Engineer: The target is a PTS EIIB type-2 domain-containing protein: MKIMAVCGSGLGSSFMMEMNIKKVLKAMDMTADVEHADLGSVTPDVADVFVMAKDIAYSANLPPEKVIIINNIIDLKEVEQKIRDYFNK

The starting nanobody, numbered sequentially along its chain, is: QVQLVESGGGLVQAGDSLRLSCAASGLTYTPSNMGWFRQAPGREREFVASISYSGSTEYGTDSVKGRFAISRDNAKNTMYLQMNSLKPEDTAVYYCAADLRVRPGVSRSYWGQGTQVTVSS

Predicted starting complex, target first:
Amino acid sequence: MKIMAVCGSGLGSSFMMEMNIKKVLKAMDMTADVEHADLGSVTPDVADVFVMAKDIAYSANLPPEKVIIINNIIDLKEVEQKIRDYFNK
Amino acid sequence: QVQLVESGGGLVQAGDSLRLSCAASGLTYTPSNMGWFRQAPGREREFVASISYSGSTEYGTDSVKGRFAISRDNAKNTMYLQMNSLKPEDTAVYYCAADLRVRPGVSRSYWGQGTQVTVSS
């Protein structure tokens, strides 16, 4: 399984988002490849699930069923909750 | 195969300077972005500074801006952090990170093992 963090323009936020997703997956005992891409580089076929901030999700041309929207990417509790909710459907 | 190795940490007095280095090896091409993060005991890892391939910089907080300066030498795949006017609050393990393109439009972050910086009063 491949999870893609989709980032805007902030260099620090890109590193932080990937790190936080990996922390949550480890806490869930879940194995996945985690990578990141700029919004302009993503297509639906490059990953199984996409994680992104709310402010860029509007501009993403991705199937909604593949997208997890995070309001605060540095909030590990939110990141964990949203990822758990997605995979418990 | 990709390795990032930090060096230059140590024990210094408040007001001193240190210069950290991060050497990247095992690369097929120059990283697009590189950055420094730090983690004090019992705290979350925090963003310190980043620099793009073209030299654009970003700093994490006002308290480091003006005291710390990030730079990189693309020919050597090496990044530096000049830390001036060090304070006890700067005590942390400092980690370097680099973005490497793994496919067109897709990157993966790699992290070093960290170097300890301790600033005593």
């Amino acid at each position: 399984m491949k999870i893609m963090a989709v980032c805007g323009s902030g260099l620090g936020s890109s590193f932080m988002m990937e790190m936080n997703i990996k922390k949550v997956l480890k806490a869930m005992d879940m194995t996945a490849d985690v990578e990141h891409a700029d919004l302009g580089s993503v297509t639906p076929d490059v990953a199984d699930v996409f994680v992104m901030a709310k402010d860029i999700a509007y501009s993403a041309n991705l199937p909604p069923e593949k997208v997890i929207i995070i309001n605060n990417i540095i909030d590990l509790k939110e990141v964990e909750q949203k990822i758990r909710d997605y995979f418990n459907k | 195969q990709v390795q990032l190795v930090e060096s230059g940490g140590g024990l210094v007095q408040a007001g001193d300077s240190l210069r950290l280095s991060c050497a990247a090896s095992g690369l097929t091409y120059t990283p697009s972005n590189m950055g420094w993060f730090r983690q004090a005991p019992g705290r979350e890892r925090e963003f310190v500074a980043s620099i793009s391939y073209s030299g654009s910089t970003e700093y994490g907080t006002d308290s480091v801006k003006g005291r710390f300066a990030i730079s990189r030498d693309n020919a050597k795949n090496t990044m530096y952090l000049q830390m001036n006017s060090l304070k006890p609050e700067d005590t942390a393990v400092y980690y370097c990170a680099a973005d490497l393109r793994v496919r067109p439009g897709v990157s993966r972050s790699y992290w070093g093992q960290g170097t300890q910086v301790t600033v005593s009063s």

How does it sit?

Analyst: The structures are computed, so every binding effect is a prediction rather than a measurement. The binder's framework residues Phe37, Arg45, Phe47 and Trp111 cover a helical target patch around Gly12, Phe15, Met16 and Met19, while CDR3 runs beside the target strand carrying Glu35 and His36. This design is our reference until one outperforms it.

Engineer: Binder Ala98 grazes target Phe15, while Ser109 touches that ring and hydrogen-bonds to target Glu18. Does p.Ala98Val/p.Ser109Leu lose affinity?

Analyst: No, predicted affinity is about preserved, and the reference stays. Val98 makes no steady contact. Leu109 keeps the backbone bond to Glu18 but trades the side-chain bond for packing, perhaps an even exchange.

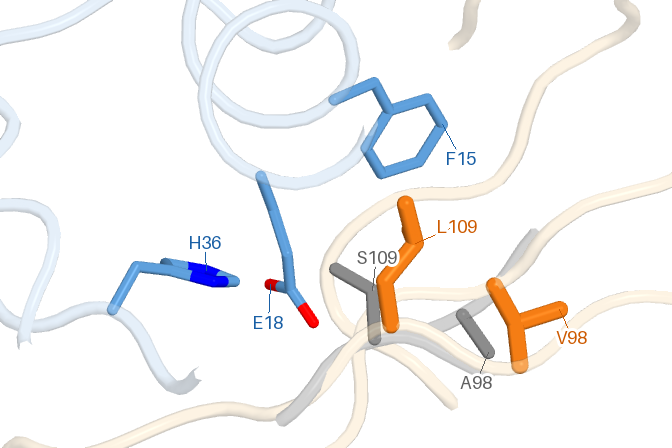
p.Ala98Val/p.Ser109Leu near target Phe15, Glu18 and His36, with old side chains gray, new ones orange and target residues blue. In every panel, a dashed line is a polar contact in that particular model; the description keeps to bonds found in a majority of the models.

Engineer: Binder Val106 rests against target Met4 and Glu35. Is p.Val106Ile an upgrade?

Analyst: Yes, a predicted upgrade, and the new reference. Ile106 also reaches target Val46, whose backbone gains a hydrogen bond from binder Arg103. The extra carbon probably fills this hydrophobic spot better.

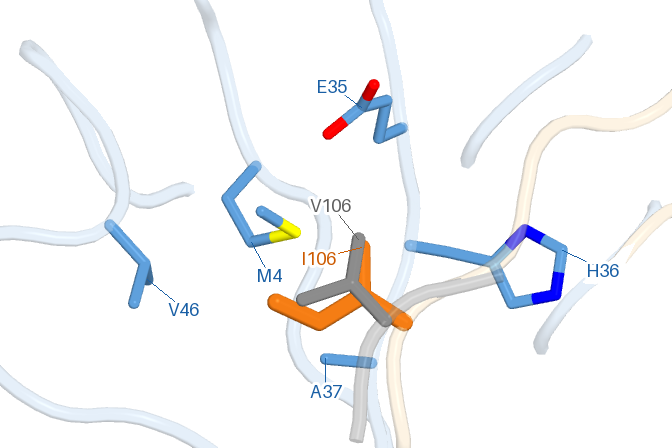
p.Val106Ile beside target Met4, Glu35 and Val46.

Engineer: Binder Asn33 touches target Leu11, and Gly105 skims target His36, Ala37, Asp38 and Ser41. With p.Asn33Gln/p.Gly105Pro, does the binder become less sticky?

Analyst: Yes, it is predicted to be less sticky. No reliable placement emerges, so contacts cannot explain why. Proline may constrain the loop, but either substitution could be responsible.

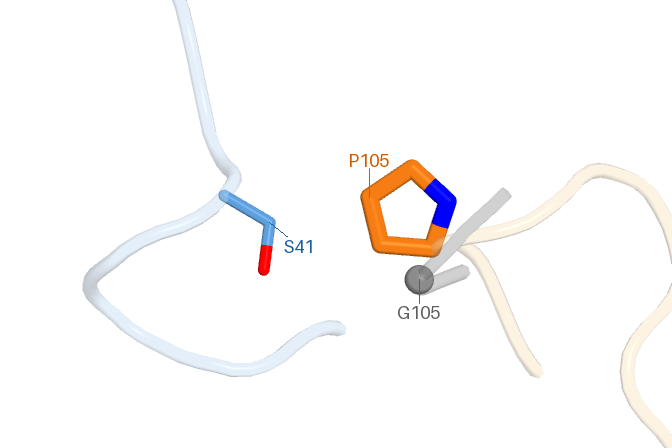
p.Gly105Pro near target Ser41.

Engineer: Binder Asp99 touches target Phe15 and hydrogen-bonds to His36. Binder Arg103, besides bonding to Val46, forms a salt bridge with target Glu35 near the like-charged Lys2. Does p.Asp99Ile/p.Arg103Ser improve recognition?

Analyst: No, predicted recognition worsens, and the binding arrangement is uncertain. Removing both sets of polar contacts may be costly, though this design cannot separate them.

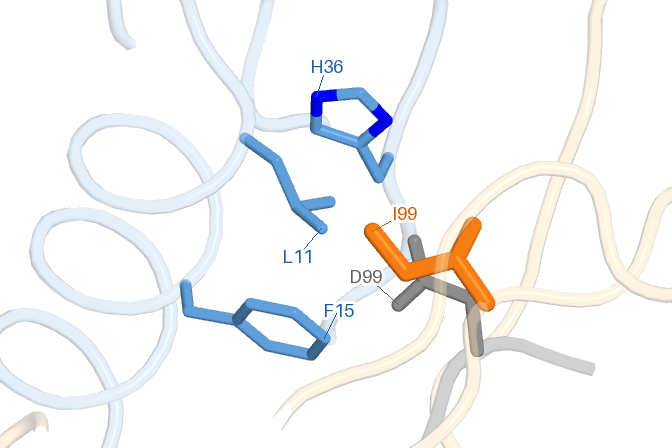
p.Asp99Ile near target Leu11, Phe15 and His36.

Engineer: Binder Gly35 brushes target Phe15, and Ser109 meets target Phe15, Glu18 and Lys22. Does p.Gly35Asp/p.Ser109Gln reduce affinity?

Analyst: Yes, computed affinity seems to fall sharply, with no dependable pose to inspect. Burying a charge beside Phe15 could be expensive, though the longer Gln109 may contribute.

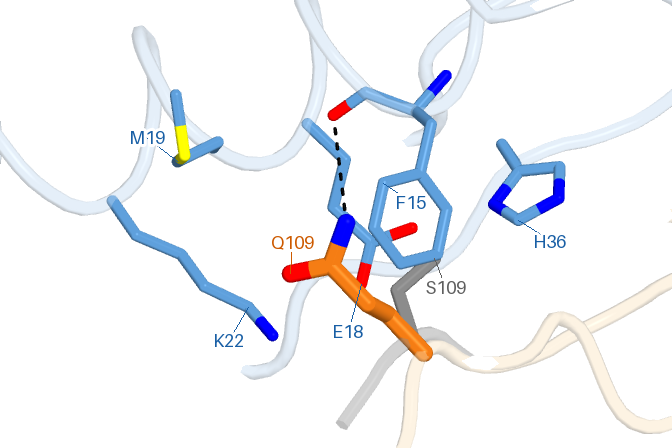
p.Ser109Gln near target Phe15, Glu18 and Lys22.

Engineer: Binder Arg101 has no steady contact, while Ser107 lies against target His36, their backbones hydrogen-bonded. Does p.Arg101Glu/p.Ser107Tyr lose affinity?

Analyst: No, it gains predicted affinity and becomes the reference. Tyr107 keeps the same contacts, and Glu101 makes no lasting ones. The ring may cover His36 better, or the charge reversal may help indirectly.

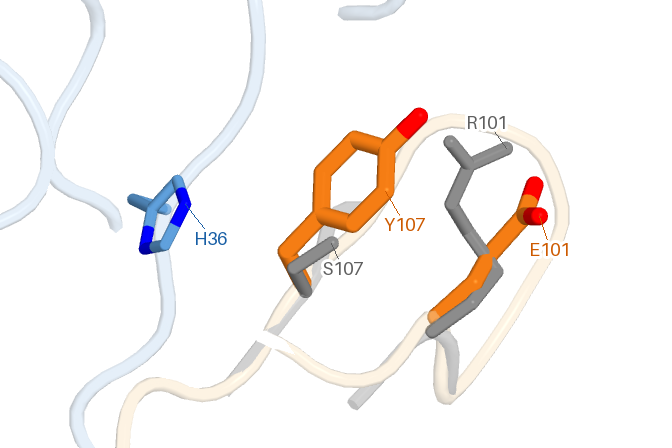
p.Arg101Glu/p.Ser107Tyr with target His36.

Engineer: Binder Arg103 pairs with target Glu35, Ile106 touches target Met4 and Glu35, and Ser109 meets target Phe15 and Glu18. Is p.Arg103Ile/p.Ile106Val/p.Ser109Asn an upgrade?

Analyst: No, it's a large predicted downgrade. Val106 and Asn109 keep those partners, but the salt bridge goes and, among other shifts, binder Trp111 leaves Phe15. Undoing the earlier isoleucine gain probably contributes.

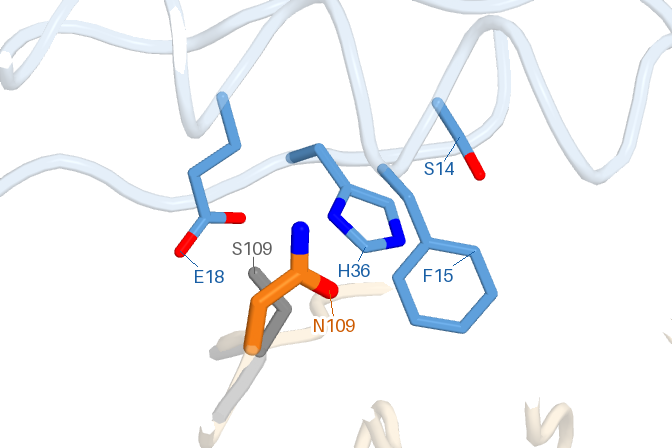
p.Ser109Asn near target Phe15, Glu18 and His36.

Engineer: Binder Tyr29 has no lasting contact, and Tyr107 lies against target His36. With p.Tyr29Ser/p.Tyr107Ser, is the binder less sticky?

Analyst: Yes, less sticky in the predictions. Ser29 stays unengaged and Ser107 keeps the His36 interactions, so the contacts leave the loss unexplained.

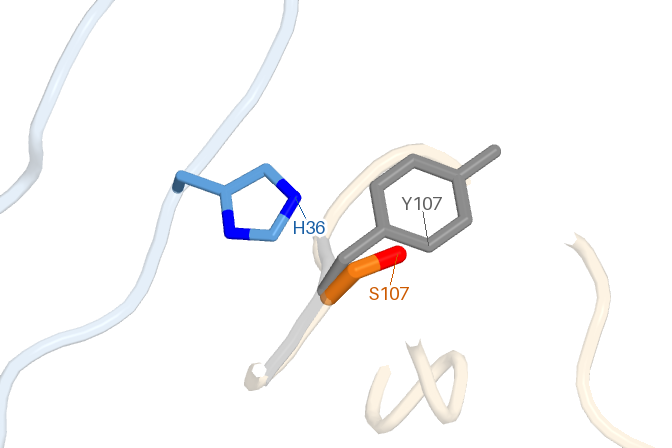
p.Tyr107Ser beside target His36.

Engineer: Binder Thr30 also lacks a steady contact. Does p.Thr30Ser/p.Tyr107Ser, again removing the ring beside target His36, improve recognition?

Analyst: No, modelled recognition worsens. Ser30 finds no partner and Ser107 holds His36. Elsewhere, binder Asn33 gains target Phe15, and binder Phe37 loses target Gly12. Two losses sharing p.Tyr107Ser suggest that the ring matters.

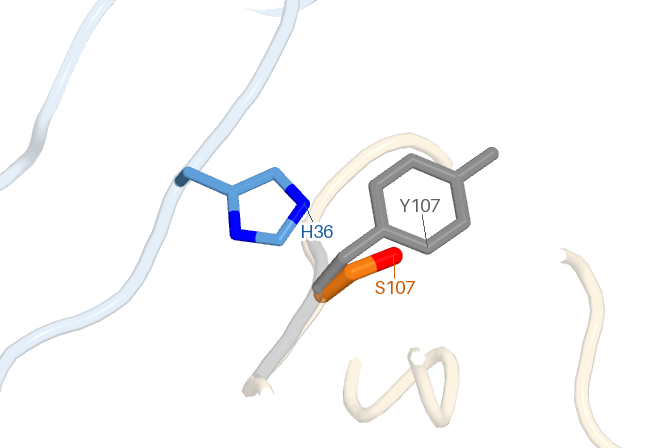
p.Tyr107Ser with target His36.

Engineer: Binder Asn33 touches target Leu11, while Thr30 and Gly35 hold nothing steadily. Does p.Thr30Ser/p.Asn33Lys/p.Gly35Ala reduce affinity?

Analyst: No, predicted affinity seems to increase, making this the reference. Lys33 and Ala35 both meet target Phe15, Ser30 stays unengaged, and binder Glu58 replaces Ser50 in packing against Leu11. Alanine's methyl and lysine's hydrocarbon stem plausibly enclose Phe15 better, though no substitution is isolated.

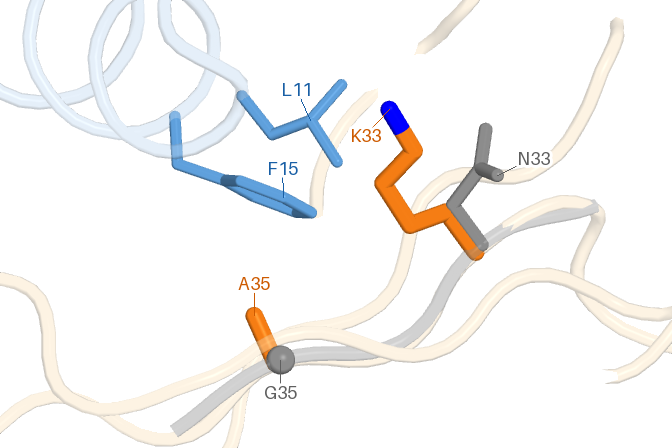
p.Asn33Lys/p.Gly35Ala near target Leu11 and Phe15.

Engineer: Binder Arg103 still bridges to target Glu35 near target Lys2. Does p.Arg103Ser alone lose affinity?

Analyst: No, predicted affinity is roughly preserved, and the reference stays. Ser103 has no steady partner. Losing the attraction to Glu35 may be offset by relieving the repulsion from Lys2.

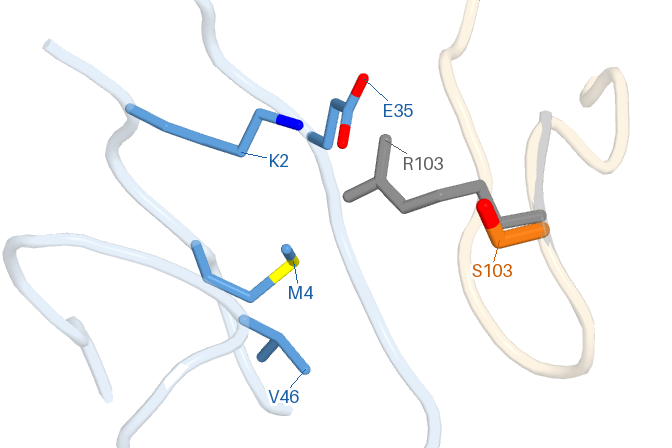
p.Arg103Ser near target Lys2 and Glu35.

Engineer: Binder Gly105 only skims target His36, Ala37, Asp38 and Ser41. Is p.Gly105Tyr an upgrade?

Analyst: No, it's a predicted sideways move and is not kept. Binder Val102 gains contact with target Glu35, and binder Arg103 bonds to target Val46's backbone. The tyrosine itself hardly engages, so its bulk probably adds little.

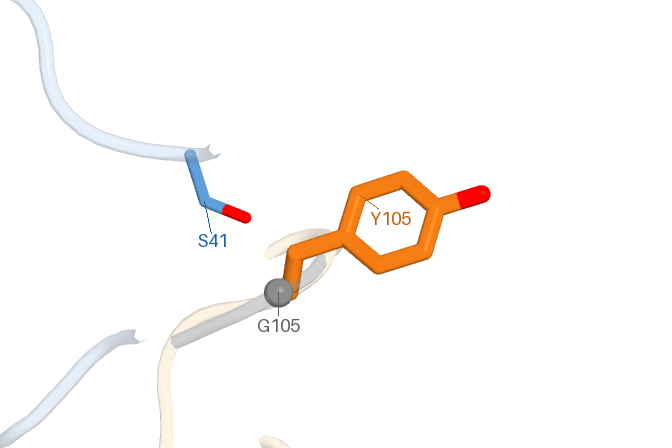
p.Gly105Tyr near target Ser41.

Engineer: Binder Ala35 touches target Phe15, Val102 grazes target Glu35, and Tyr107 meets target His36. With p.Ala35Ile/p.Val102Ile/p.Tyr107Asn, does stickiness drop?

Analyst: Yes, the binder is predicted to be far less sticky. All three keep their partners, Ile102 more closely, so contacts don't explain it. Crowding at position 35 and loss of the tyrosine ring are both plausible.

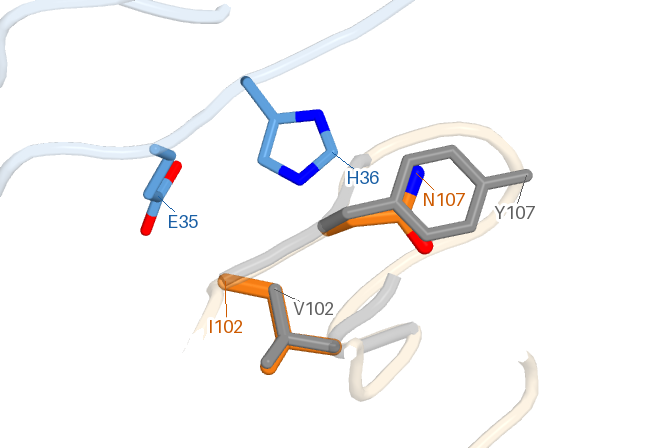
p.Val102Ile/p.Tyr107Asn beside target Glu35 and His36.

Engineer: Binder Ser30 is unengaged, Ile106 touches target Met4, Glu35 and Val46, and Tyr107 meets target His36. Does p.Ser30Thr/p.Ile106Val/p.Tyr107Ser improve recognition?

Analyst: No, predicted recognition worsens greatly. Val106 falls short of Val46, and binder Glu58 loses its bond to target Leu11's backbone. Ser107 keeps His36, but shrinking both neighbouring side chains probably weakens the grip on the strand.

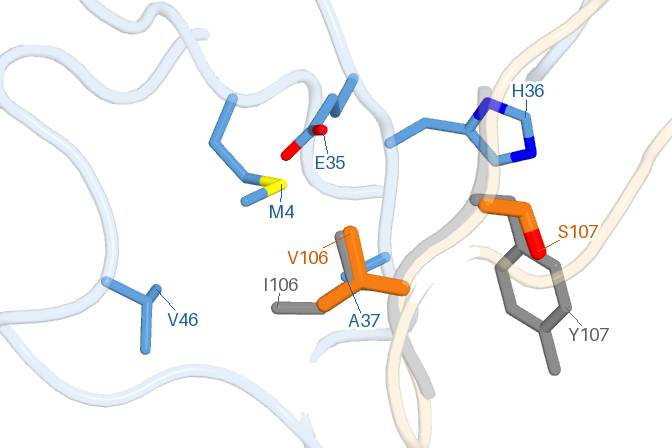
p.Ile106Val/p.Tyr107Ser near target Met4, Glu35, His36 and Val46.

Engineer: Binder Glu58 touches target Leu11 and bonds to its backbone, while Ile106 sits among target Met4, Glu35 and Val46. Does p.Glu58Tyr/p.Ile106His reduce affinity?

Analyst: Yes, computed affinity seems to decrease. Tyr58 touches Leu11 without the bond. His106 leaves Glu35, adds target Ala37 and Ser41, and bonds to the latter's backbone, while binder Gly105 pairs backbones with target Asp38. These additions may not repay the lost bond or the placing of a polar ring in a greasy spot.

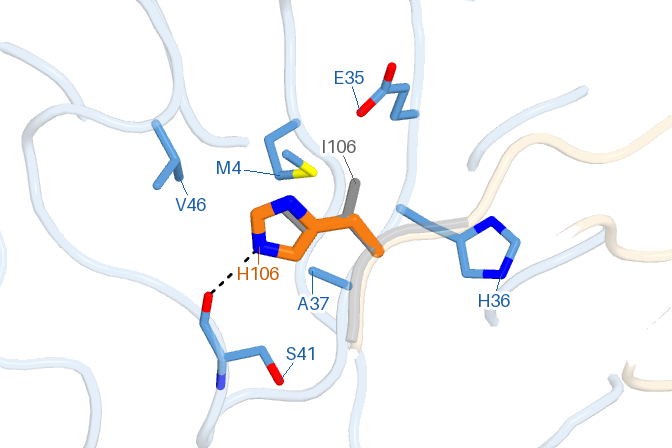
p.Ile106His among target Met4, Glu35, Ala37, Ser41 and Val46.

Engineer: Binder Asp99 touches target Phe15 and hydrogen-bonds to target His36. Does p.Asp99Ala lose affinity?

Analyst: No, predicted affinity is about preserved, and the reference stays. Ala99 keeps only the Phe15 contact, so the bond looks dispensable. Since p.Arg103Ser alone is also tolerated, the earlier paired loss may reflect isoleucine's bulk or the combination, although the reference differs.

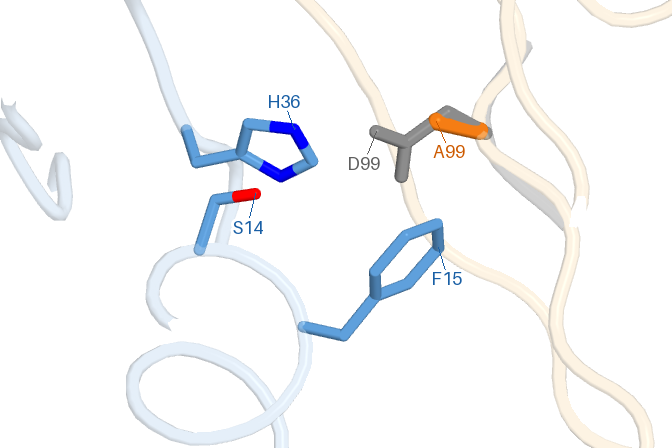
p.Asp99Ala near target Ser14, Phe15 and His36.

Engineer: Binder Ala35 and Ser109 both touch target Phe15, and the serine's backbone bonds to target Glu18 and Lys22. Is p.Ala35Leu/p.Ser109Thr an upgrade?

Analyst: No, it's a steep predicted downgrade. Both keep their contacts, and Thr109 adds bonds to target Glu18 and His36. However, binder Lys33 loses Phe15, Phe47 loses target Gly12, and Glu58 loses its bond to target Leu11. Leu35 may wedge the surfaces apart, though Thr109 could share the blame.

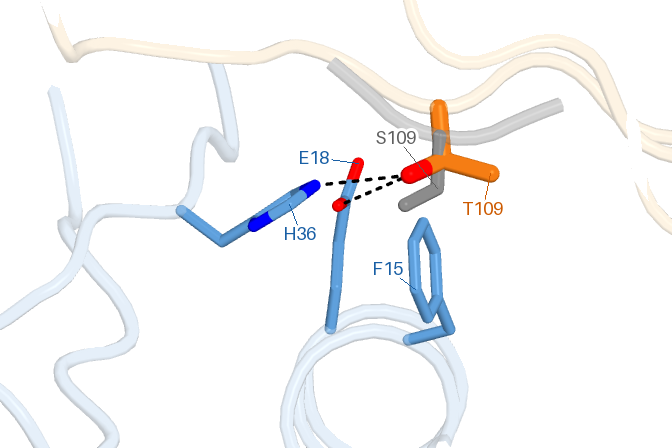
p.Ser109Thr near target Phe15, Glu18 and His36.

Engineer: Which design is best overall?

Analyst: The one carrying p.Thr30Ser/p.Asn33Lys/p.Gly35Ala/p.Arg101Glu/p.Val106Ile/p.Ser107Tyr. It has a confidently modelled interface and is predicted to bind far better than the start. Its sequence is: QVQLVESGGGLVQAGDSLRLSCAASGLTYSPSKMAWFRQAPGREREFVASISYSGSTEYGTDSVKGRFAISRDNAKNTMYLQMNSLKPEDTAVYYCAADLEVRPGIYRSYWGQGTQVTVSS

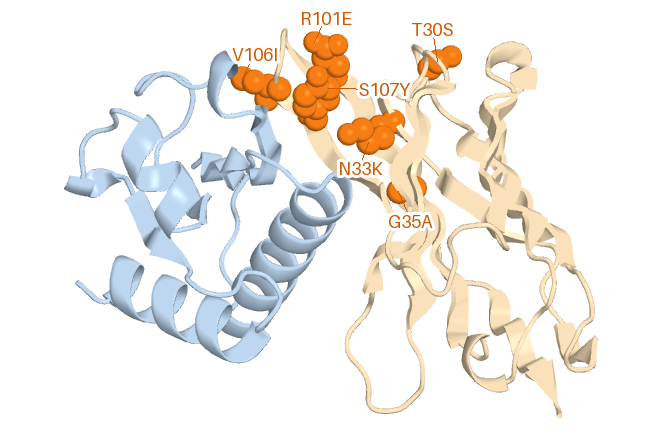
The final complex, with the target pale blue, the binder pale orange and side chains that differ from the start as orange spheres.

Engineer: What does this target want from a binder?

Analyst: The predictions favor a snug, largely nonpolar enclosure of target Phe15, involving binder Lys33's stem, Ala35, Phe37, Ala97 and Trp111. At its edges, binder Glu58 bonds to target Leu11's backbone, and binder Ser109 holds target Glu18 and Lys22. Along the strands, they favor isoleucine at binder position 106, reaching target Met4 and Val46, and probably tyrosine at 107 against target His36. The polar contacts of binder Asp99 and Arg103 appear individually expendable.

They argue against charge or bulk at binder position 35, smaller side chains at 106 and 107, and possibly proline at 105, though most of that evidence comes from combined substitutions. No design replacing Ser109 improves predicted binding, and close fit appears to matter more than added hydrogen bonds.